Scientist: The target is a DUF2963 domain-containing protein from Paulownia witches'-broom phytoplasma: MYSYDGKTIYSITEYDSKTRNLIKKTLYYSNGKISYITEYNPQTGNEIKYIAYKKDGKTIDSIIEYDPQIENRTKYTLYNSDGTIKMVQTF

The starting binder is a nanobody: QVQLQESGGGLVQPGGSLRLSCAASGRTVNIRRASWFRQAPGKEREFVAVAHVRPDLTFYADSVQGRFTVSRDDAKNTVYLQMNSLKPEDTAVYYCAIEQKLNLREVSFYWGQGTQVTVSA

Here is the predicted structure of the unmutated complex.
């Protein structure tokens, strides 16, 4: 995965040892800062968690959680810059 | 195999509006996220907005919340960014990105070429 300005965005993928299906993908900017992480149910391929990072690539901005069977959003957590919870919404 | 082409950038006065478009061509399947990023000269590329697989699930960077709206038109394979109340600090090259899941083992991420937005009096 490549950036248009000469910087490369890349990803690391992780797989379940039994099914060999995707379980996690971490997307990085070319400077090594994390942009987001997606976690998957290896049986269905559905997303179960999405973690977005703030500009610093270290502090979590928000987390979306999904039901692993039907891929419906079950929880959204938004974080302050100091790592404390700003808001939690359940569905 | 997916090519992204942005349009709609330009020079605009503070307080003005622009609508960016990002057309996807080639084989698109199971688009999980359609996003906008931006990069100003001398700065790192930063997240602007994302529309997740459901159109009503959108998120924005704090700096653009309430002023920008991301949307998808899957029938046209096009992603939009409506930018209102533009400020000089919004000046940047804007890039669209699409993440698609091809199968249980493969996820691909594609960048557009970028479109310049300049907000100046």
């Amino acid at each position: 995965m490549y950036s248009y300005d000469g910087k490369t965005i890349y990803s690391i993928t992780e797989y379940d040892s039994k099914t060999r299906n995707l379980i996690k993908k971490t997307l990085y900017y070319s400077n090594g800062k994390i942009s987001y992480i997606t976690e998957y149910n290896p049986q269905t391929g559905n997303e179960i968690k999405y973690i977005a990072y703030k500009k610093d690539g270290k502090t979590i901005d928000s987390i979306i959680e999904y039901d692993p069977q039907i891929e419906n959003r079950t929880k959204y957590t938004l974080y302050n810059s100091d790592g404390t919870i700003k808001m939690v919404q359940t569905f | 195999q997916v090519q992204l082409q942005e349009s709609g950038g330009g020079l605009v006065q503070p307080g003005g509006s622009l609508r960016l478009s990002c057309a996807a061509s080639g084989r698109t399947v199971n688009i999980r996220r359609a996003s906008w990023f931006r990069q100003a000269p001398g700065k790192e590329r930063e997240f602007v907005a994302v529309a997740h697989v459901r159109p009503d699930l959108t998120f924005y960077a704090d700096s653009v919340q309430g002023r920008f709206t991301v949307s998808r038109d899957d029938a046209k394979n096009t992603v939009y960014l409506q930018m209102n109340s533009l400020k000089p600090e919004d000046t940047a090259v804007y890039y669209c990105a699409i993440e698609q899941k091809l199968n249980l083992r493969e996820v691909s991420f594609y960048w557009g070429q970028g479109t310049q937005v300049t907000v100046s009096a």

Where does it sit?

Colleague: Across the target's strands and adjoining loops, meeting tyrosines such as Y36, Y40 and Y50 and charged residues such as K25 and E47. Numbering runs sequentially along each chain, without an antibody scheme. All structures and binding outcomes here are computed predictions, not measurements. Each mutant is compared with the parent, the best design so far.

Scientist: In CDR3, the binder's K101 rests against target Y40 and G45. How would you describe the impact of K101N?

Colleague: Strongly negative, most likely. The mutant has no reliable predicted pose. Asparagine is shorter and uncharged, so it may fail to reach those residues.

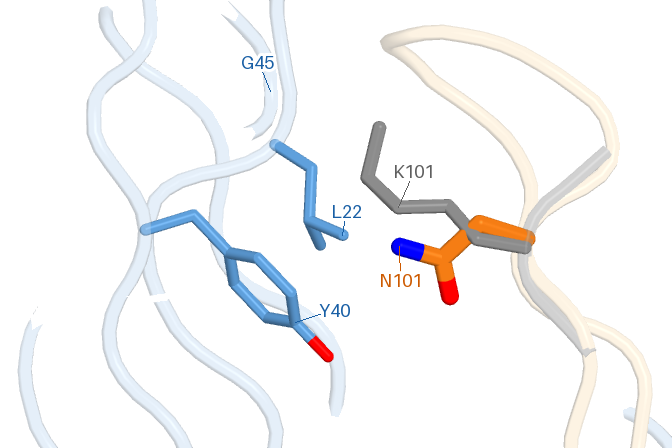
K101N near target L22, Y40 and G45, with the old side chain gray, the new one orange and target residues blue. Dashes in these pictures mark polar contacts in a single prediction; the text follows the consensus of the predictions, so the two can differ.

Scientist: The binder's R32, in CDR1, forms salt bridges with target E47 and E71. Is R32Y+K101R, which also changes that lysine, predicted to bind less well than the parent?

Colleague: Yes, far weaker binding is predicted, again without a dependable pose. Tyrosine cannot make those salt bridges, but with two replacements neither can be blamed alone.

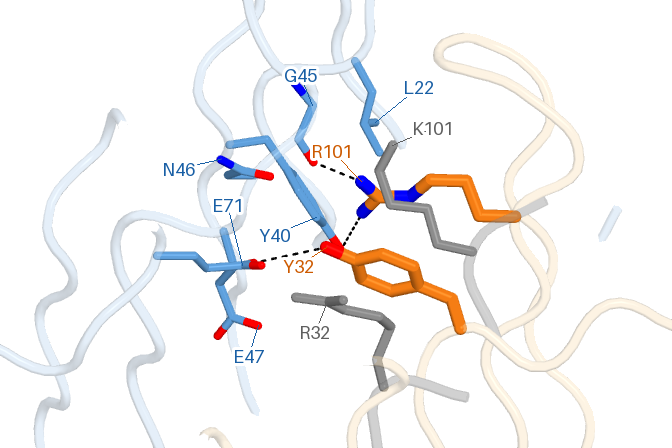
R32Y+K101R with target Y40, G45, E47 and E71.

Scientist: The binder's E99, in CDR3, lies against target Y36 and hydrogen-bonds to it. Explain what E99D does.

Colleague: It is predicted to impair binding severely, and the model settles on no convincing complex. Aspartate keeps the charge but is one carbon shorter, which suggests that reach matters.

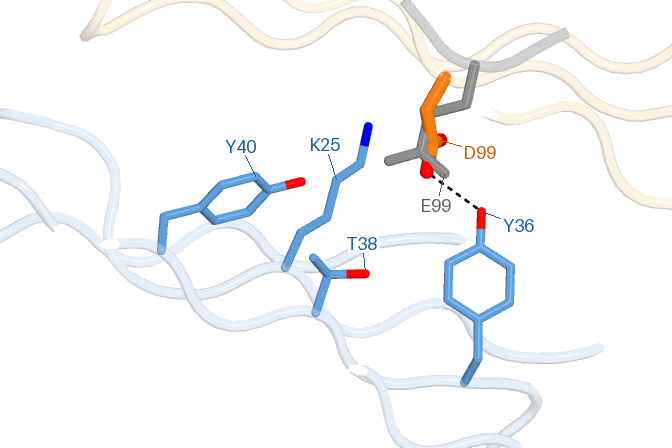
E99D with target K25, Y36, T38 and Y40.

Scientist: In CDR1, the binder's R33 pairs with the charge of target E47 and leans on Y50. Is R33H predicted to bind better or worse?

Colleague: Worse than the parent, as modelled. Histidine keeps the Y50 contact but offers E47 only a hydrogen bond. Being mostly neutral, it is probably a poorer partner for glutamate.

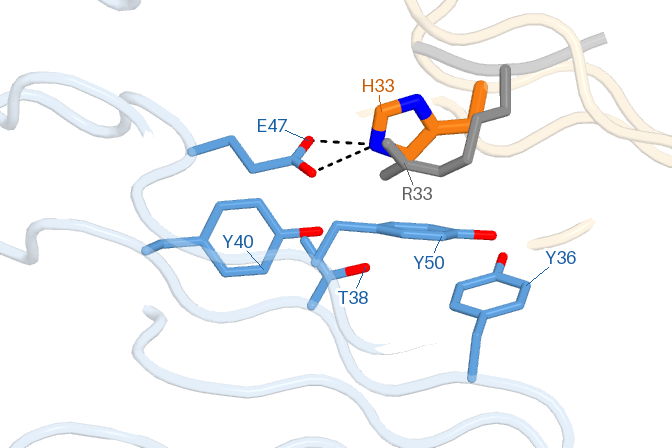
R33H with target Y36, E47 and Y50.

Scientist: The binder's H52, in CDR2, nestles against target Y50 and I64. Is H52K harmful or helpful?

Colleague: Very harmful, the prediction suggests. There is no trustworthy pose to inspect, but a compact ring may suit these greasy neighbors better than a flexible, charged chain.

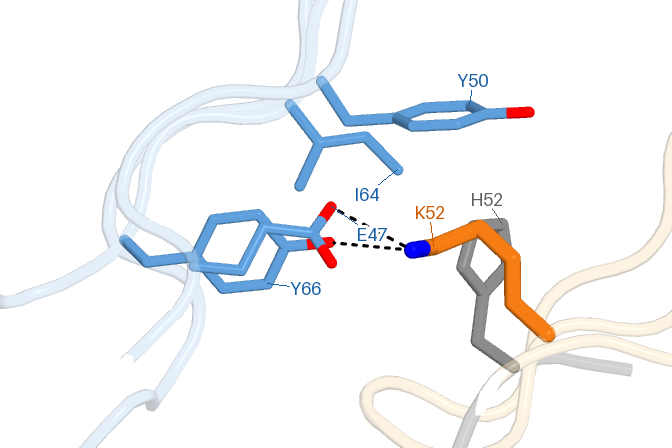
H52K with target Y50, I64 and Y66.

Scientist: In CDR3, the binder's S108 only grazes target K25. Does S108A do anything at all?

Colleague: Yes, it strengthens predicted binding, and this mutant becomes the parent. Alanine makes no lasting contact with the target, and the binder's K101 and F109 lose their packing on target G45 and L27, respectively. The contacts do not explain the gain.

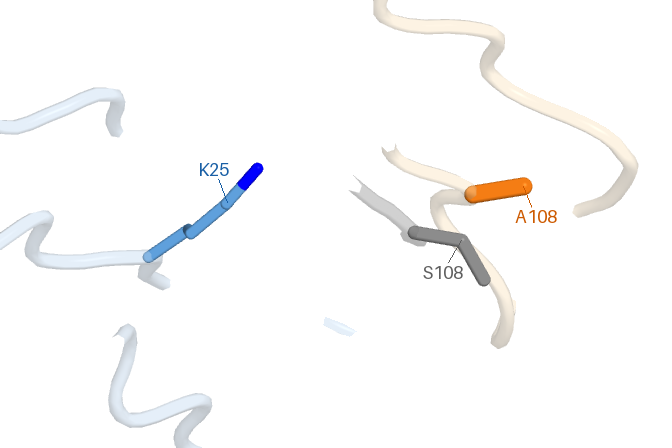
S108A beside target K25.

Scientist: The binder's F59, in CDR2, sits against target S62, I64 and Y76. What is the impact of F59R?

Colleague: Positive, most likely, so it is carried forward. Arginine trades those contacts for packing on target A52 and a salt bridge with D61. It probably benefits from an acidic partner that phenylalanine cannot use.

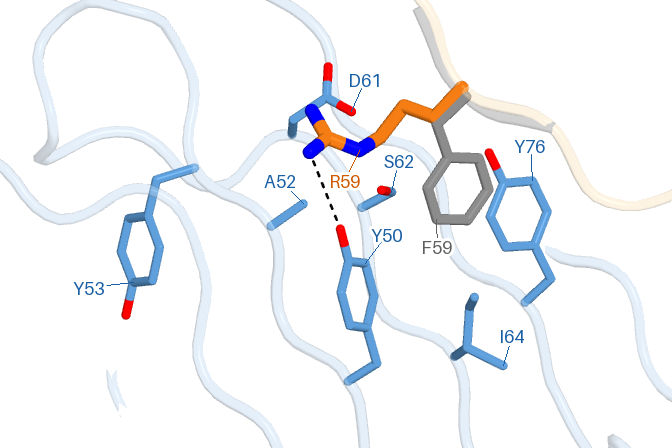
F59R with target A52, D61, S62, I64 and Y76.

Scientist: The binder's L104, in CDR3, touches target N21 and T44, and its backbone hydrogen-bonds to that of L22. Is L104F predicted to bind less well?

Colleague: No, comparable binding is expected, and the parent stays. Phenylalanine keeps those contacts and adds target G45, while the binder's R105 stops packing on N21. The backbone bond needs no particular side chain, which may explain the tolerance.

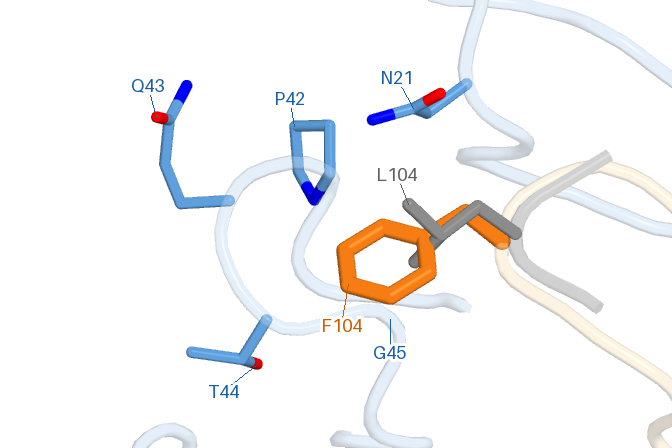
L104F with target N21, T44 and G45.

Scientist: The binder's R32 bridges to target E47 and E71, and its R59 to D61. Explain what R32I+R59E does.

Colleague: It badly impairs predicted binding, leaving no credible pose. Isoleucine removes one positive charge, and glutamate would put an acid beside target D61. Either could be responsible, or both.

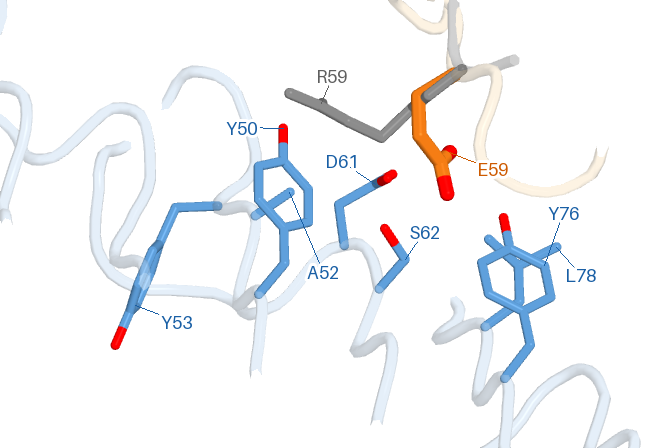
R59E, from the double mutant laid onto the parent's pose, with target A52, D61 and S62.

Scientist: Besides its bridge to target D61, the binder's R59 packs against A52. Is R59K expected to bind better or worse?

Colleague: Worse, by prediction. Lysine keeps the salt bridge but loses A52, and the binder's R33 slips off target Y36. Charge alone seems insufficient; arginine's broad, flat tip may supply useful packing.

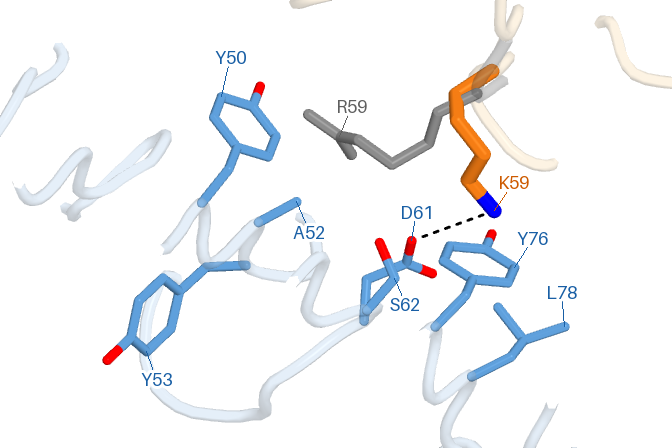
R59K with target A52, D61 and S62.

Scientist: The binder's P55, in CDR2, has no lasting target contact. Its K101 now touches target L22 and Y40 and hydrogen-bonds to the G45 backbone. Is P55I+K101R harmful or helpful?

Colleague: Helpful, the model suggests, and both replacements enter the parent. Isoleucine packs against target I64, Y66 and R73, with a backbone hydrogen bond to R73. Arginine lies against Y40 and G45 and keeps the bond to G45. The binder's R54 also gains a salt bridge with target E71. The new hydrophobic contact is an appealing explanation, but neither replacement is tested alone. Still, R101 can be accommodated, which points suspicion at R32Y in the earlier pair.

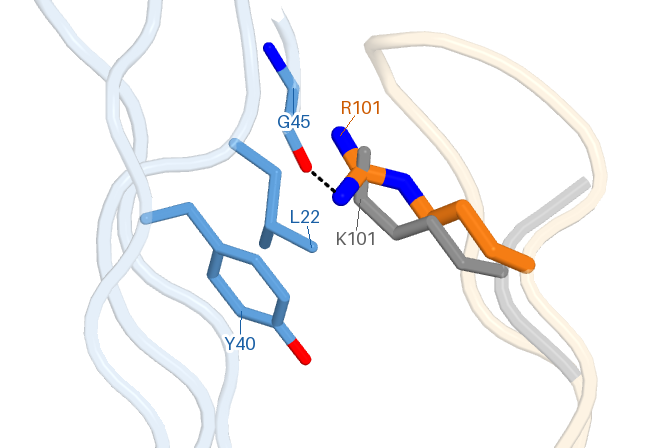
The K101R replacement with target L22, Y40 and G45.

Scientist: In this parent, the binder's R59 still meets target A52 and D61. Does going back with R59F do anything?

Colleague: Yes, it greatly weakens predicted binding. The ring returns to target S62, I64 and Y76, and the D61 bridge goes. Framework contacts disappear too, including the salt bridge from binder D62 to target K54. Arginine may help seat that whole part of the nanobody.

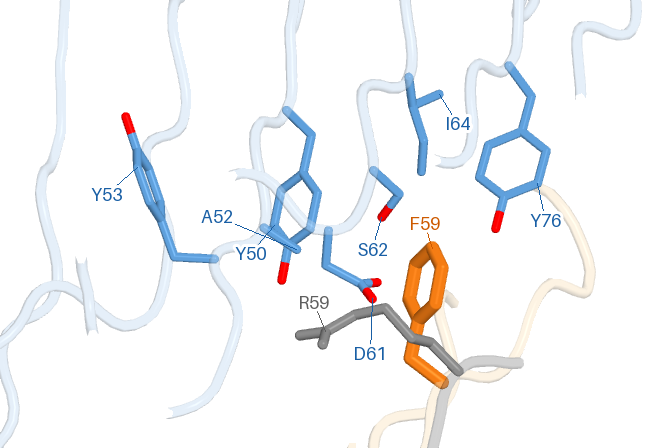
R59F with target A52, D61, S62, I64 and Y76.

Scientist: The binder's F109, in CDR3, rests on target L27 in the current parent. How would you describe the impact of F109D?

Colleague: Positive, most likely, making this the new parent. Aspartate forms a salt bridge with target K25. The binder's E99 shifts its packing from target Y36 to K25, though it also comes near the like-charged E47. Pairing with the lysine seems worth more than the lost hydrophobic contact.

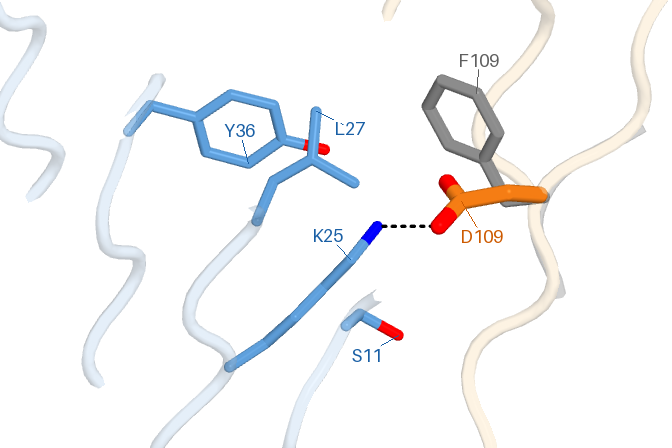
F109D with target K25, L27 and Y36.

Scientist: The binder's R54, in CDR2, lies along target E71 and forms a salt bridge with it. Is weaker binding predicted for R54K?

Colleague: No, comparable binding is predicted, so arginine stays. Lysine loses the packing but keeps the bridge, suggesting that charge is the main requirement here.

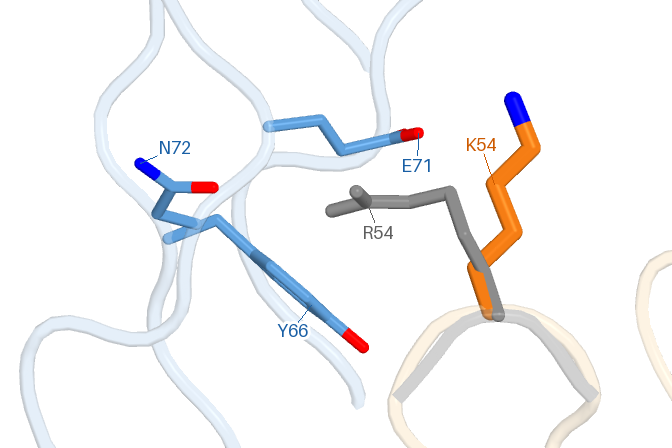
R54K with target Y66, E71 and N72.

Scientist: Explain what R54Y does, replacing that same partner of target E71.

Colleague: It impairs binding in the model and is not kept. Tyrosine hardly reaches E71, and the binder's L104 loses touch with target T44. Set beside the lysine result, this points to the missing positive charge.

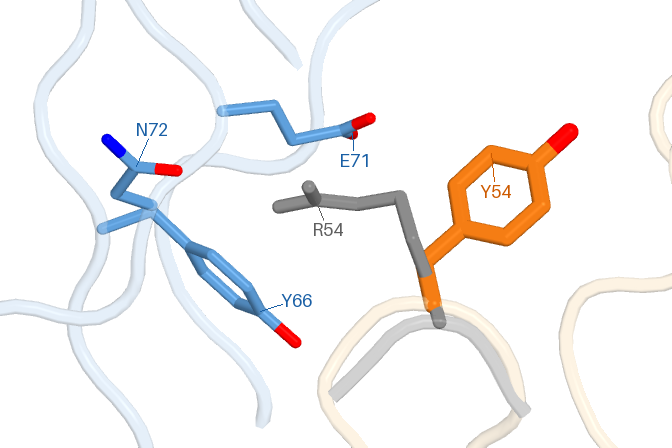
R54Y with target Y66, E71 and N72.

Scientist: The binder's R32 packs against target E47 and bridges to both E47 and E71. Is R32K predicted to bind better or worse?

Colleague: Neither; it is predicted to be about the same, and the parent stands. Lysine still lies against E47 but bridges only to E71. One bridge may be enough, whereas both mutants with an uncharged residue here fare very poorly, though each carries a second replacement.

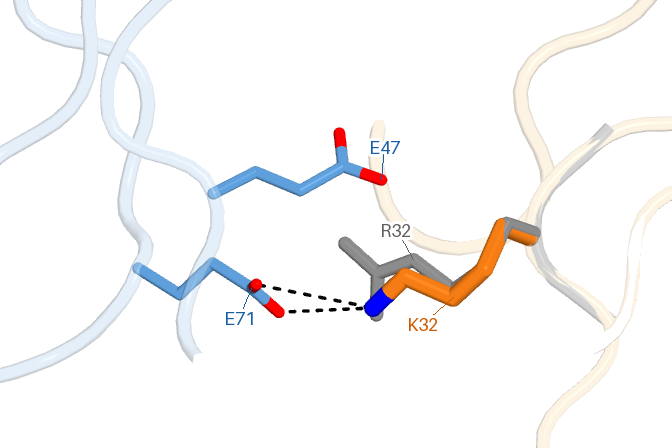
R32K with target E47 and E71.

Scientist: Which design comes out best overall?

Colleague: The one carrying P55I+F59R+K101R+S108A+F109D. It is predicted to bind far better than the start, with a confidently modelled interface.

Its sequence is: QVQLQESGGGLVQPGGSLRLSCAASGRTVNIRRASWFRQAPGKEREFVAVAHVRIDLTRYADSVQGRFTVSRDDAKNTVYLQMNSLKPEDTAVYYCAIEQRLNLREVADYWGQGTQVTVSA

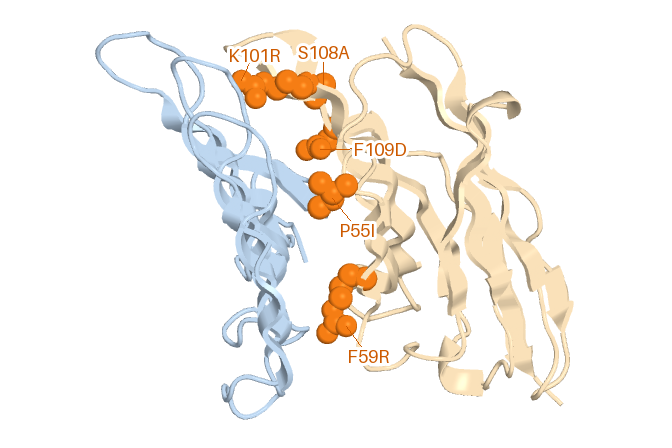
The final complex, with the target pale blue, the binder pale orange and side chains that differ from the start as orange spheres.

Scientist: So what does this target want from a binder?

Colleague: The predictions favor matched charges around a packed center. Binder positions 32, 33 and 54 should be positive, facing target E47 and E71; lysine serves at 32 and 54. Position 59 prefers arginine, toward target D61, and 109 prefers aspartate, toward target K25.

The binder's H52 and I55 cover the hydrophobic patch around target I64. Long side chains suit 99 and 101: glutamate reaching target Y36, and arginine or lysine along target Y40. Position 104 accepts leucine or phenylalanine, and alanine is favored over serine at 108 for unclear reasons. The binder's R105, V107 and framework also make contacts, but these are untested.

The predictions argue against shortening 99 or 101, putting lysine at 52, and giving up positive charge opposite the target's acids, even for an aromatic ring that packs well.